Substitutions in a nanobody against ADP-ribosylation/crystallin J1

The target is the bacterial protein ADP-ribosylation/crystallin J1, or possibly one domain of it: MRHDSATTLLYRPVNQAELDLIAASGWLEFPPRLPEQPFFYPVLNEQYAAQIARDWNVPYYGVGYVLRFAVDADYADTFPVQNVGNREHNELWVPAEELAEFNRHIVGQIEVISIFNAE

The starting binder is a nanobody, numbered sequentially along its chain: QVQLVESGGGLVQAGGSLRLSCAASGFISSIRVMNWFRRAPGKEREFVAAIASRDGDTFYTDSVQGRFTISRDHAKNTVSLQMNSLRPEDTAVYYCAAILPASDDDYYYWGQGTRVTVSA

Predicted starting complex, target first:
Amino acid sequence: MRHDSATTLLYRPVNQAELDLIAASGWLEFPPRLPEQPFFYPVLNEQYAAQIARDWNVPYYGVGYVLRFAVDADYADTFPVQNVGNREHNELWVPAEELAEFNRHIVGQIEVISIFNAE
Amino acid sequence: QVQLVESGGGLVQAGGSLRLSCAASGFISSIRVMNWFRRAPGKEREFVAAIASRDGDTFYTDSVQGRFTISRDHAKNTVSLQMNSLRPEDTAVYYCAAILPASDDDYYYWGQGTRVTVSA
Repeated sequence: MRHDSATTLLYRPVNQAELDLIAASGWLEFPPRLPEQPFFYPVLNEQYAAQIARDWNVPYYGVGYVLRFAVDADYADTFPVQNVGNREHNELWVPAEELAEFNRHIVGQIEVISIFNAE
Repeated sequence: QVQLVESGGGLVQAGGSLRLSCAASGFISSIRVMNWFRRAPGKEREFVAAIASRDGDTFYTDSVQGRFTISRDHAKNTVSLQMNSLRPEDTAVYYCAAILPASDDDYYYWGQGTRVTVSA
């Protein structure tokens, strides 16, 4: 069986507060959404996640992280891909109430792959 | 850096319709998602509808599904909320909101709100 058909890679730019919660989970799950947040938005492109972490999270928080994680591919395909900017700005829209199930489909650990700092 | 101005609120009888509008200005190319929220008297602000900025897919809270339609006019940089079959419980201040590319916990830009009153 080919592993490429089993998982897909997704990315998420995060601030320190979200990173700390993910670390507390043992790098296994994303935290639940706040009451006014109807969706969780993992992104499909590492460079897009890096752009957000560098150009938005650093000015607002002083630091930005890019996370990478694998999800069961068939499960990830159940969510529509939404473009929210230029052609590379693609993300999944995961309903907040489905995030607990989404976390159960993460394969392995969530990894920090880039760190951006103000200095 | 993004300014949002709502209009179109007013007094309407139950069963009626209103169309809200939100004009966006400033660095609008950064907006990922346009939203409508509402706050009824004595309640917390709640999500009503969202539209993705590029592909235009829409999402609604259950209580308005089938009655409200969010739409976007790219030429005018506006987002609208067509509200049909209005009910007294739809009475609220309606807010336009924009989500920017950063972590979504803190980066909503909000309009001033427009009041909708639905009389029985």

The site on the target includes aromatic residues (F39, Y41, W56, Y61, W93), charged residues (R33, E36, E91) and a loop running from Q82 to G85. All structures and binding effects here are computational predictions, not experimental measurements. Each round makes substitutions in the best design so far.

1. Q: Binder S53 and D55 hydrogen-bond to the target backbone at V84 and N83 respectively, and binder L100 rests on target W56. Would ordering S53I, D55S and L100W give me a better binder? A: No, a worse one is predicted. The variant cannot be placed reliably, so the cause is uncertain, though isoleucine cannot supply serine's side-chain hydrogen bond.

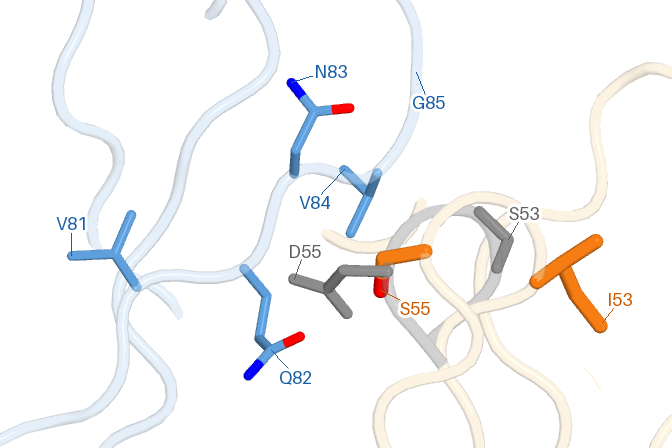
D55S and S53I near target N83 and V84, with old side chains gray, new ones orange and target residues blue. These views use one predicted model apiece and draw its polar contacts as dashes; the text goes by what most predictions agree on, which may be fewer bonds.

2. Q: Binder S53 bonds to target V84, binder D104 contacts target R33, Q37 and Y41, and binder Y108 lies against target Q37. Do S53L, D104Y and Y108R tend to improve or spoil binding? A: They are predicted to spoil it. No dependable binding arrangement emerges; losing the serine hydroxyl or the aspartate's salt bridge may contribute.

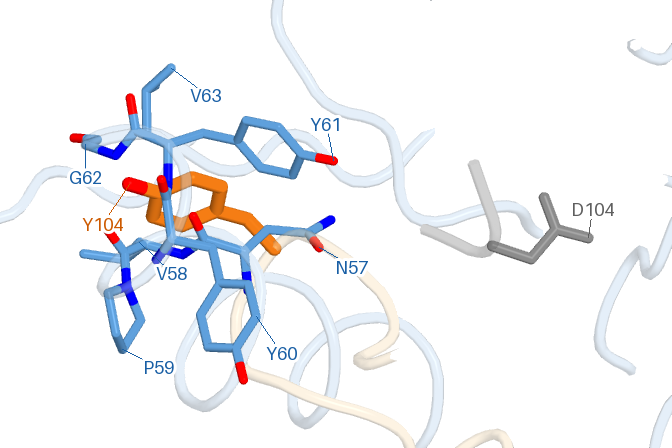
D104Y, overlaid on the earlier pose, near target N57, Y60 and Y61.

3. Q: Binder D55 and D57 bond to target N83 and Q82 respectively, while binder S103 grazes target N15, N57 and Y61. Would I regret ordering D55W, D57Y and S103Y? A: Not really; predicted binding is about the same. The first two rings lie against their predecessors' partners. Binder Y103 meets target Y60 and Y61, and its backbone bonds to target N57. Added packing may offset lost hydrogen bonds. The starting design stays.

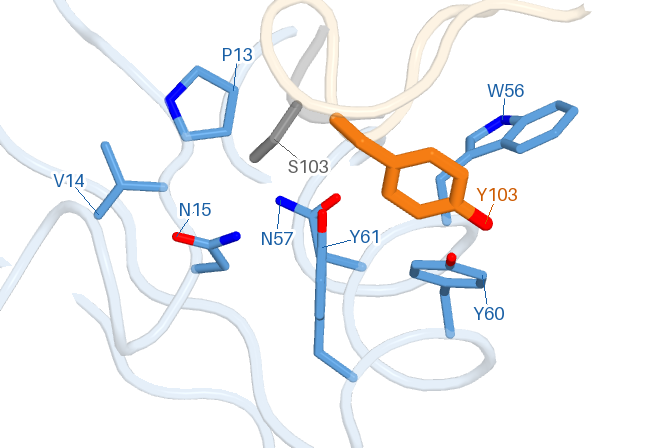
S103Y near target N57, Y60 and Y61.

4. Q: Binder V33, A102 and Y108 touch target W93, W56 and Q37 respectively. Would V33S, A102L and Y108L give me a better binder? A: Yes, a far better one is predicted, and it becomes the best design so far. Binder S33 still meets target W93, binder L102 reaches target Y48 and H89, and binder L108 only brushes target E36. Binder R32 also gains contact with target W93, and binder D55 now bonds to target Q82. Leucine filling space against aromatic rings could help, but no substitution is tested alone.

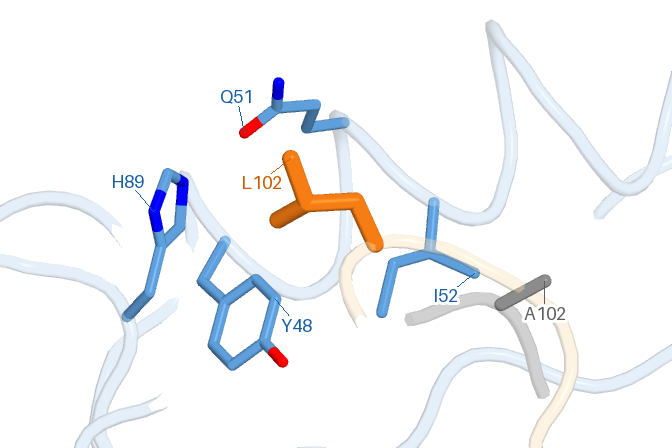
A102L near target Y48 and H89, with the old binder overlaid on the new pose.

5. Q: Binder R54 hydrogen-bonds to target N83 and G85, binder F59 rests on target F39 and W93, and binder I99 skims target Y41. Do R54H, F59R and I99L improve or spoil binding? A: They spoil predicted binding badly. Binder H54 turns to target Q82 and W93, binder R59 pairs with target E97, and binder L99 meets target Y41. The nanobody shifts, breaking its R45 salt bridge to target E36. The new charge pair apparently cannot repay the lost contacts.

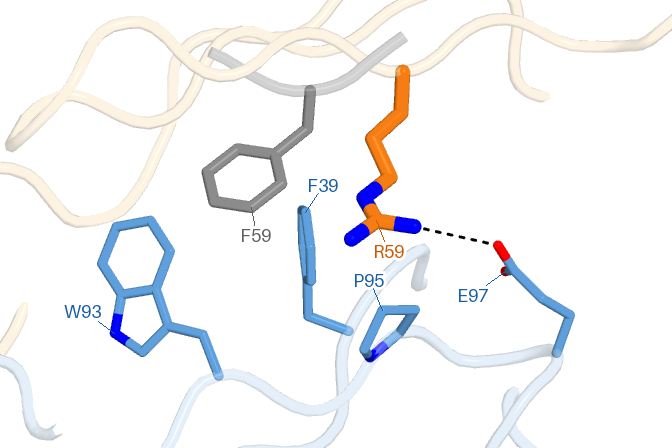
F59R near target F39, W93, P95 and E97.

6. Q: Binder S33 touches target W93, and binder R54 bonds to target N83 and G85. Would I regret S33I and R54Q? A: Probably; modelled binding gets worse. The nanobody moves, and its I33 adds contact with target Y41. Binder Q54 lies against the same loop without hydrogen-bonding, a loss that may outweigh the extra packing.

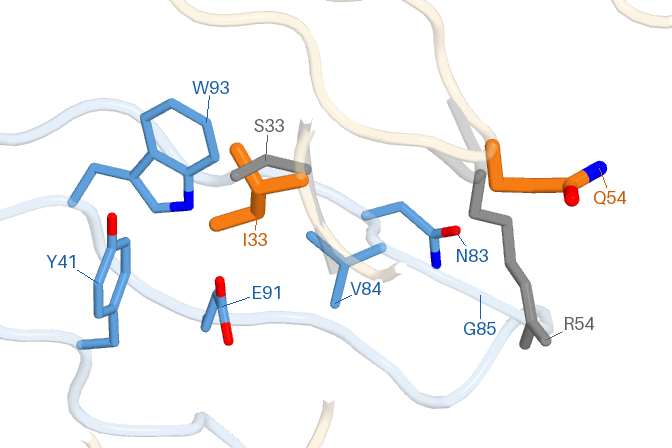
R54Q and S33I near target Y41, N83 and W93, with the old binder overlaid on the new pose.

7. Q: Binder R54 holds the target's N83 loop, binder S103 and D104 touch target W56, and the aspartate also bonds to target Y61. Would R54Y, S103V and D104P make a better binder? A: No, a worse one is expected. In a shifted complex, binder Y54 meets target P80, Q82 and W93, while binder V103 and P104 both touch target W56. Nonpolar contact may be a poor trade for the lost hydrogen bonds.

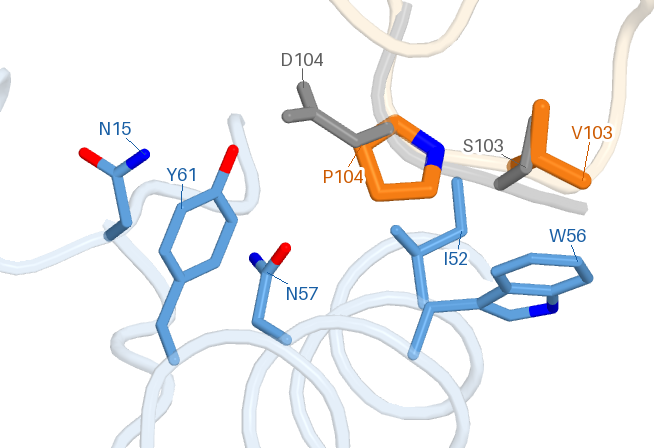
D104P and S103V near target I52, W56 and Y61.

8. Q: Binder R32 forms a salt bridge with target E91 beside Y41 and W93, binder R54 bonds to target N83 and G85, and binder Y107 rests on target W56. Do R32I, R54N and Y107F help or harm binding? A: They are predicted to harm it. The nanobody shifts, its I32 meeting target V84 and its F107 just grazing target Q37. Binder N54 keeps the loop bonds, so suspicion falls more on the lost salt bridge and aromatic contacts.

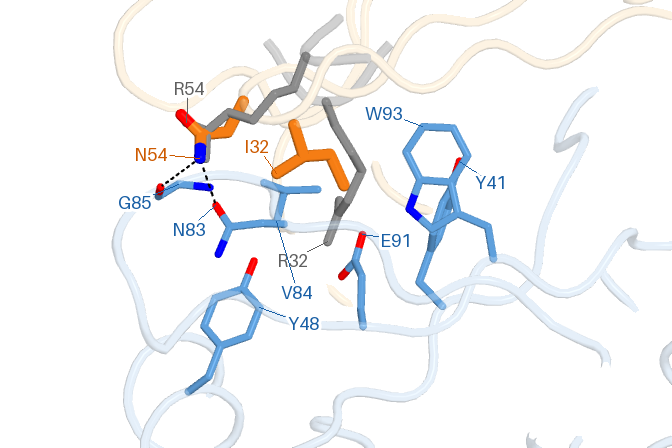
R32I and R54N near target N83, V84, G85 and E91.

9. Q: Binder P101 touches target V84, and binder L102 touches target Y48 and H89. Are P101S and L102A something I'd regret? A: Not really; computed binding hardly changes, and neither is kept. Binder S101 bonds to the backbone of target V84, and the backbone of binder A102 bonds to target Y48. These bonds may compensate for reduced packing, so leucine does not appear essential.

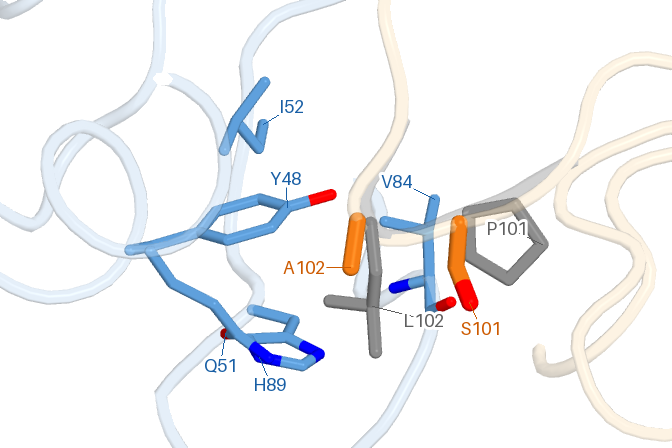
L102A and P101S near target Y48, V84 and H89.

10. Q: Binder A52 sits against target W93, and binder D57 bonds to target Q82. Would A52E and D57N give me a better binder? A: No, a far worse one is predicted, with no reliable placement. A larger, charged side chain may fit poorly where alanine meets the tryptophan ring, though D57N could also contribute.

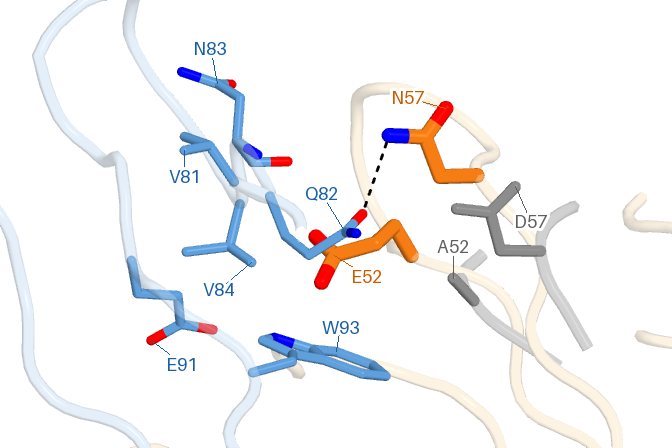
A52E and D57N near target Q82, E91 and W93.

11. Q: Binder I28 has no stable target contact, binder R54 bonds to target N83 and G85, and binder I99 brushes target Y41. Do I28T, R54Y and I99L improve or spoil binding? A: They are expected to spoil it. Binder T28 remains unengaged, binder L99 meets target Y41, and binder Y54 scarcely reaches target N83. Losing the loop hydrogen bonds is the likeliest cause.

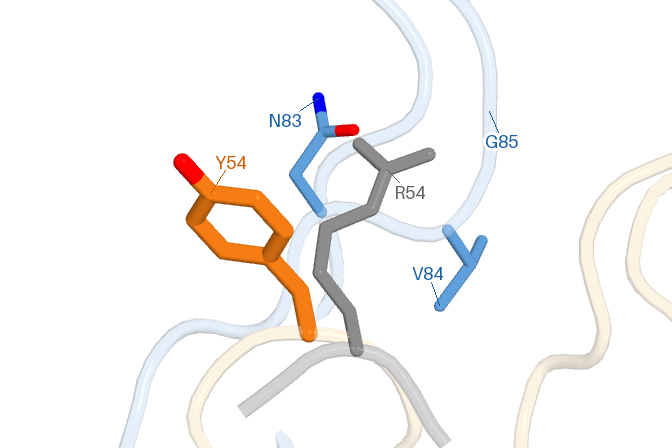
R54Y near target N83, V84 and G85.

12. Q: Binder F59 lies against target F39 and W93, and binder S103 against target W56. Would I regret F59Y and S103A? A: Probably; predicted binding gets worse. Both positions keep their partners, and binder Y59 adds a hydrogen bond to target Q82. These contacts do not explain the decline, although elsewhere binder R32 and P101 lose target W93 and V84 respectively.

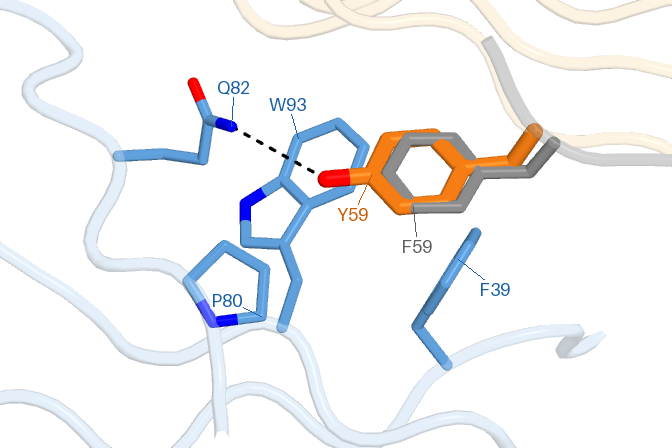
F59Y near target F39, Q82 and W93.

13. Q: Binder R32 pairs with target E91, binder L102 touches target Y48 and H89, and binder D104 contacts target W56 and Y61. Would R32M, L102E and D104Y make a better binder? A: No, the prediction is a much worse one. Its contacts cannot be assigned confidently, but removing a salt bridge and putting an acid into a packing position are plausible costs.

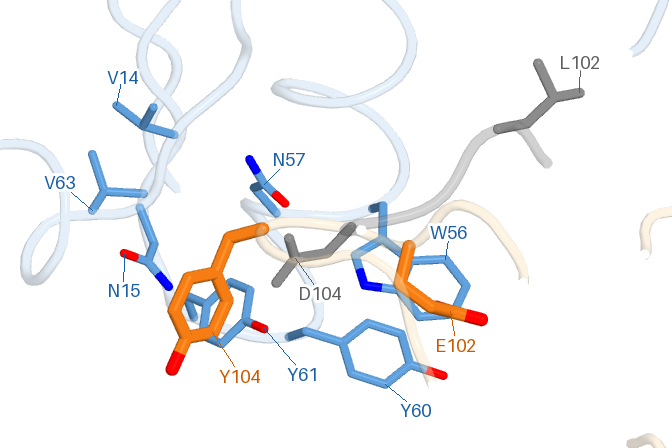
D104Y and L102E, overlaid on the earlier pose, with target W56, Y60 and Y61.

14. Q: Binder R32 pairs with target E91, binder F59 rests on target F39 and W93, and binder I99 skims target Y41. Do R32I, F59M and I99L help or harm binding? A: They harm predicted binding greatly. No trustworthy arrangement results; losing both the positive charge and the aromatic ring may weaken the hold around target W93.

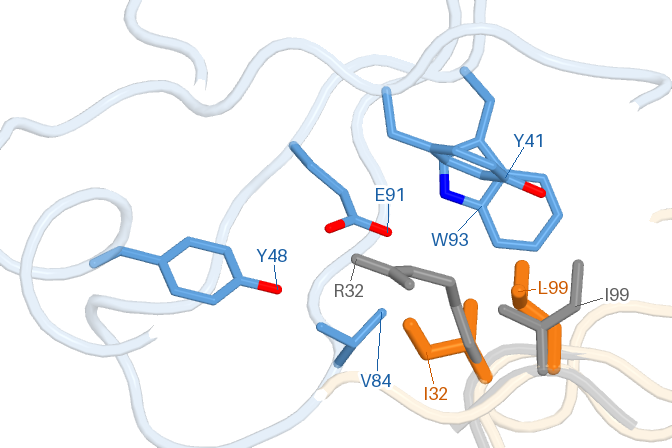
R32I and I99L, overlaid on the earlier pose, with target Y41, E91 and W93.

15. Q: Binder D104 bonds to target Y61, binder D105 forms salt bridges with target R12 and R33, and binder D106 also pairs with target R33. Would I regret D104S, D105Y and D106R? A: Probably; computed binding gets far worse. The new contacts are uncertain, but stripping this acidic stretch and adding a positive charge likely suits the target's arginines poorly.

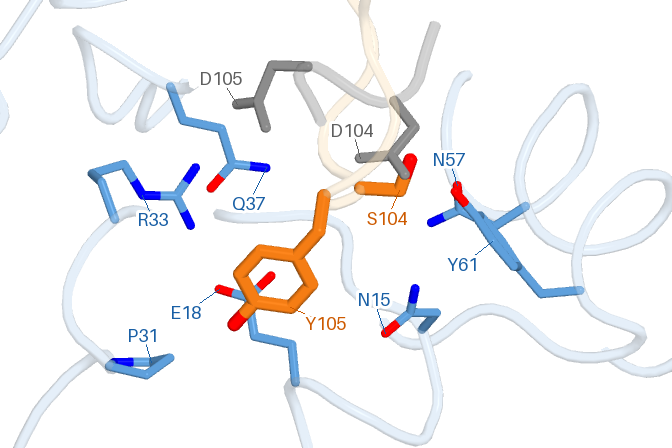
D105Y and D104S, overlaid on the earlier pose, near target R33, Q37 and Y61.

16. Q: Binder F59 touches target F39 and W93, while binder S103 and Y107 touch target W56. Would F59Y, S103G and Y107H give me a better binder? A: No, a far worse one is expected. Binder Y59 again bonds to target Q82, binder G103 grazes target I52, and binder H107 bonds to target Y60. Their loss of target W56 at positions 103 and 107 may explain the steeper fall than in round 12.

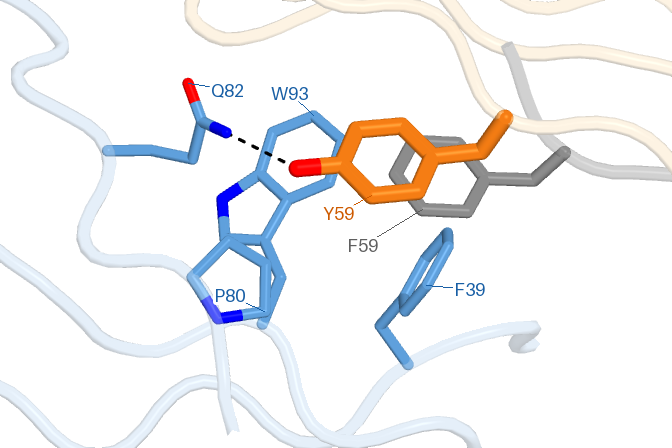
F59Y near target F39, P80, Q82 and W93.

17. Q: Binder S30 brushes target V84, binder S33 touches target W93, and binder Y107 rests on target W56. Do S30T, S33A and Y107R improve or spoil binding? A: They spoil modelled binding severely. The nanobody shifts, and its A33 keeps target W93. Binder T30 only skims target W56, as binder R107 does target Q37 and Y61. Losing the tyrosine's ring contact is again a plausible cause.

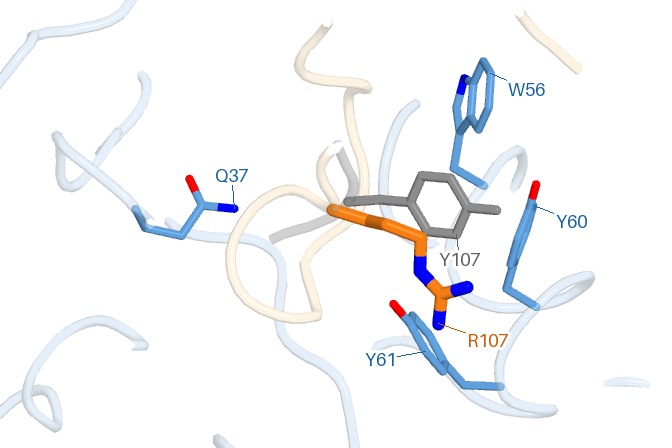
Y107R near target Q37, W56 and Y61.

18. Q: Binder D55 bonds to target Q82, while binder D104 touches target W56 and bonds to target Y61. Would I regret D55T and D104T? A: No, predicted binding improves, and both are kept. Binder T55 retains the bond and adds packing against target Q82, as suits a side chain with both hydroxyl and methyl groups. Binder T104 makes only glancing contacts, and binder D106 loses its salt bridge to target R33. Shedding charges that lack a salt-bridge partner may help, but the contacts do not fully explain the gain.

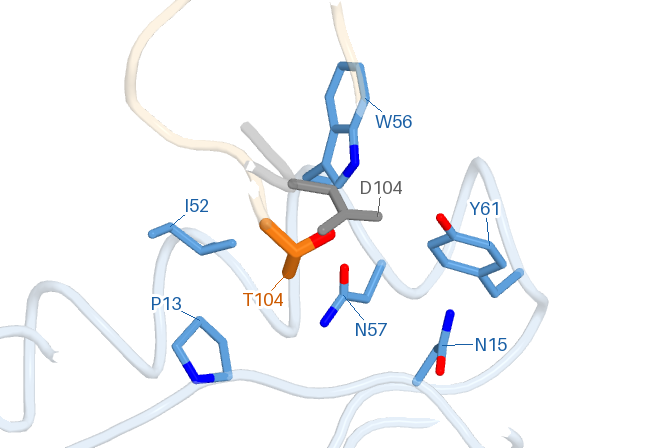
D104T near target I52, W56, N57 and Y61.

The best design overall carries V33S, D55T, A102L, D104T and Y108L, and is predicted to bind far better than the start, with a confidently modelled interface: QVQLVESGGGLVQAGGSLRLSCAASGFISSIRSMNWFRRAPGKEREFVAAIASRTGDTFYTDSVQGRFTISRDHAKNTVSLQMNSLRPEDTAVYYCAAILPLSTDDYLYWGQGTRVTVSA

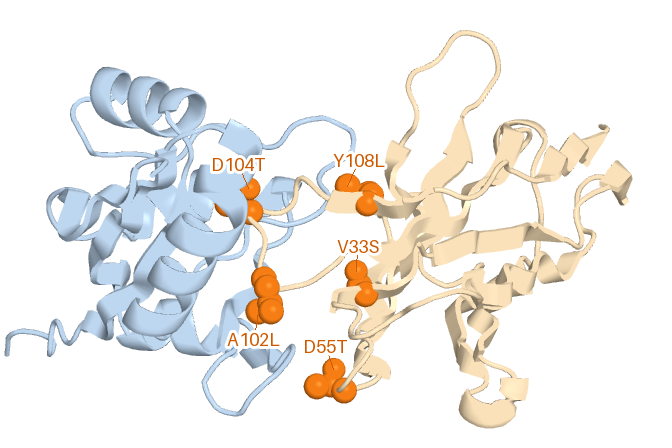
The final complex, with the target pale blue, the binder pale orange and side chains that differ from the start as orange spheres.

What does this target want from a binder? The predictions favor matched charges: binder R32 against target E91, binder R45 against target E36, and binder D105 against target R12 and R33. Around target W93 they favor small binder residues at 33 and 52, with phenylalanine at 59. The target's Q82 to G85 loop suits hydrogen-bonding partners such as binder R54, T55 and D57, while target W56 suits binder S103 and Y107. Binder position 102 accepts leucine, or alanine alongside serine at 101.

Because substitutions come in groups, these individual preferences remain inferences. The predictions argue against removing binder R32 or the acidic stretch around D105, crowding position 52 with a charge, trading the hydrogen bonds at 54 for bulk, or replacing the binder's F59 or Y107.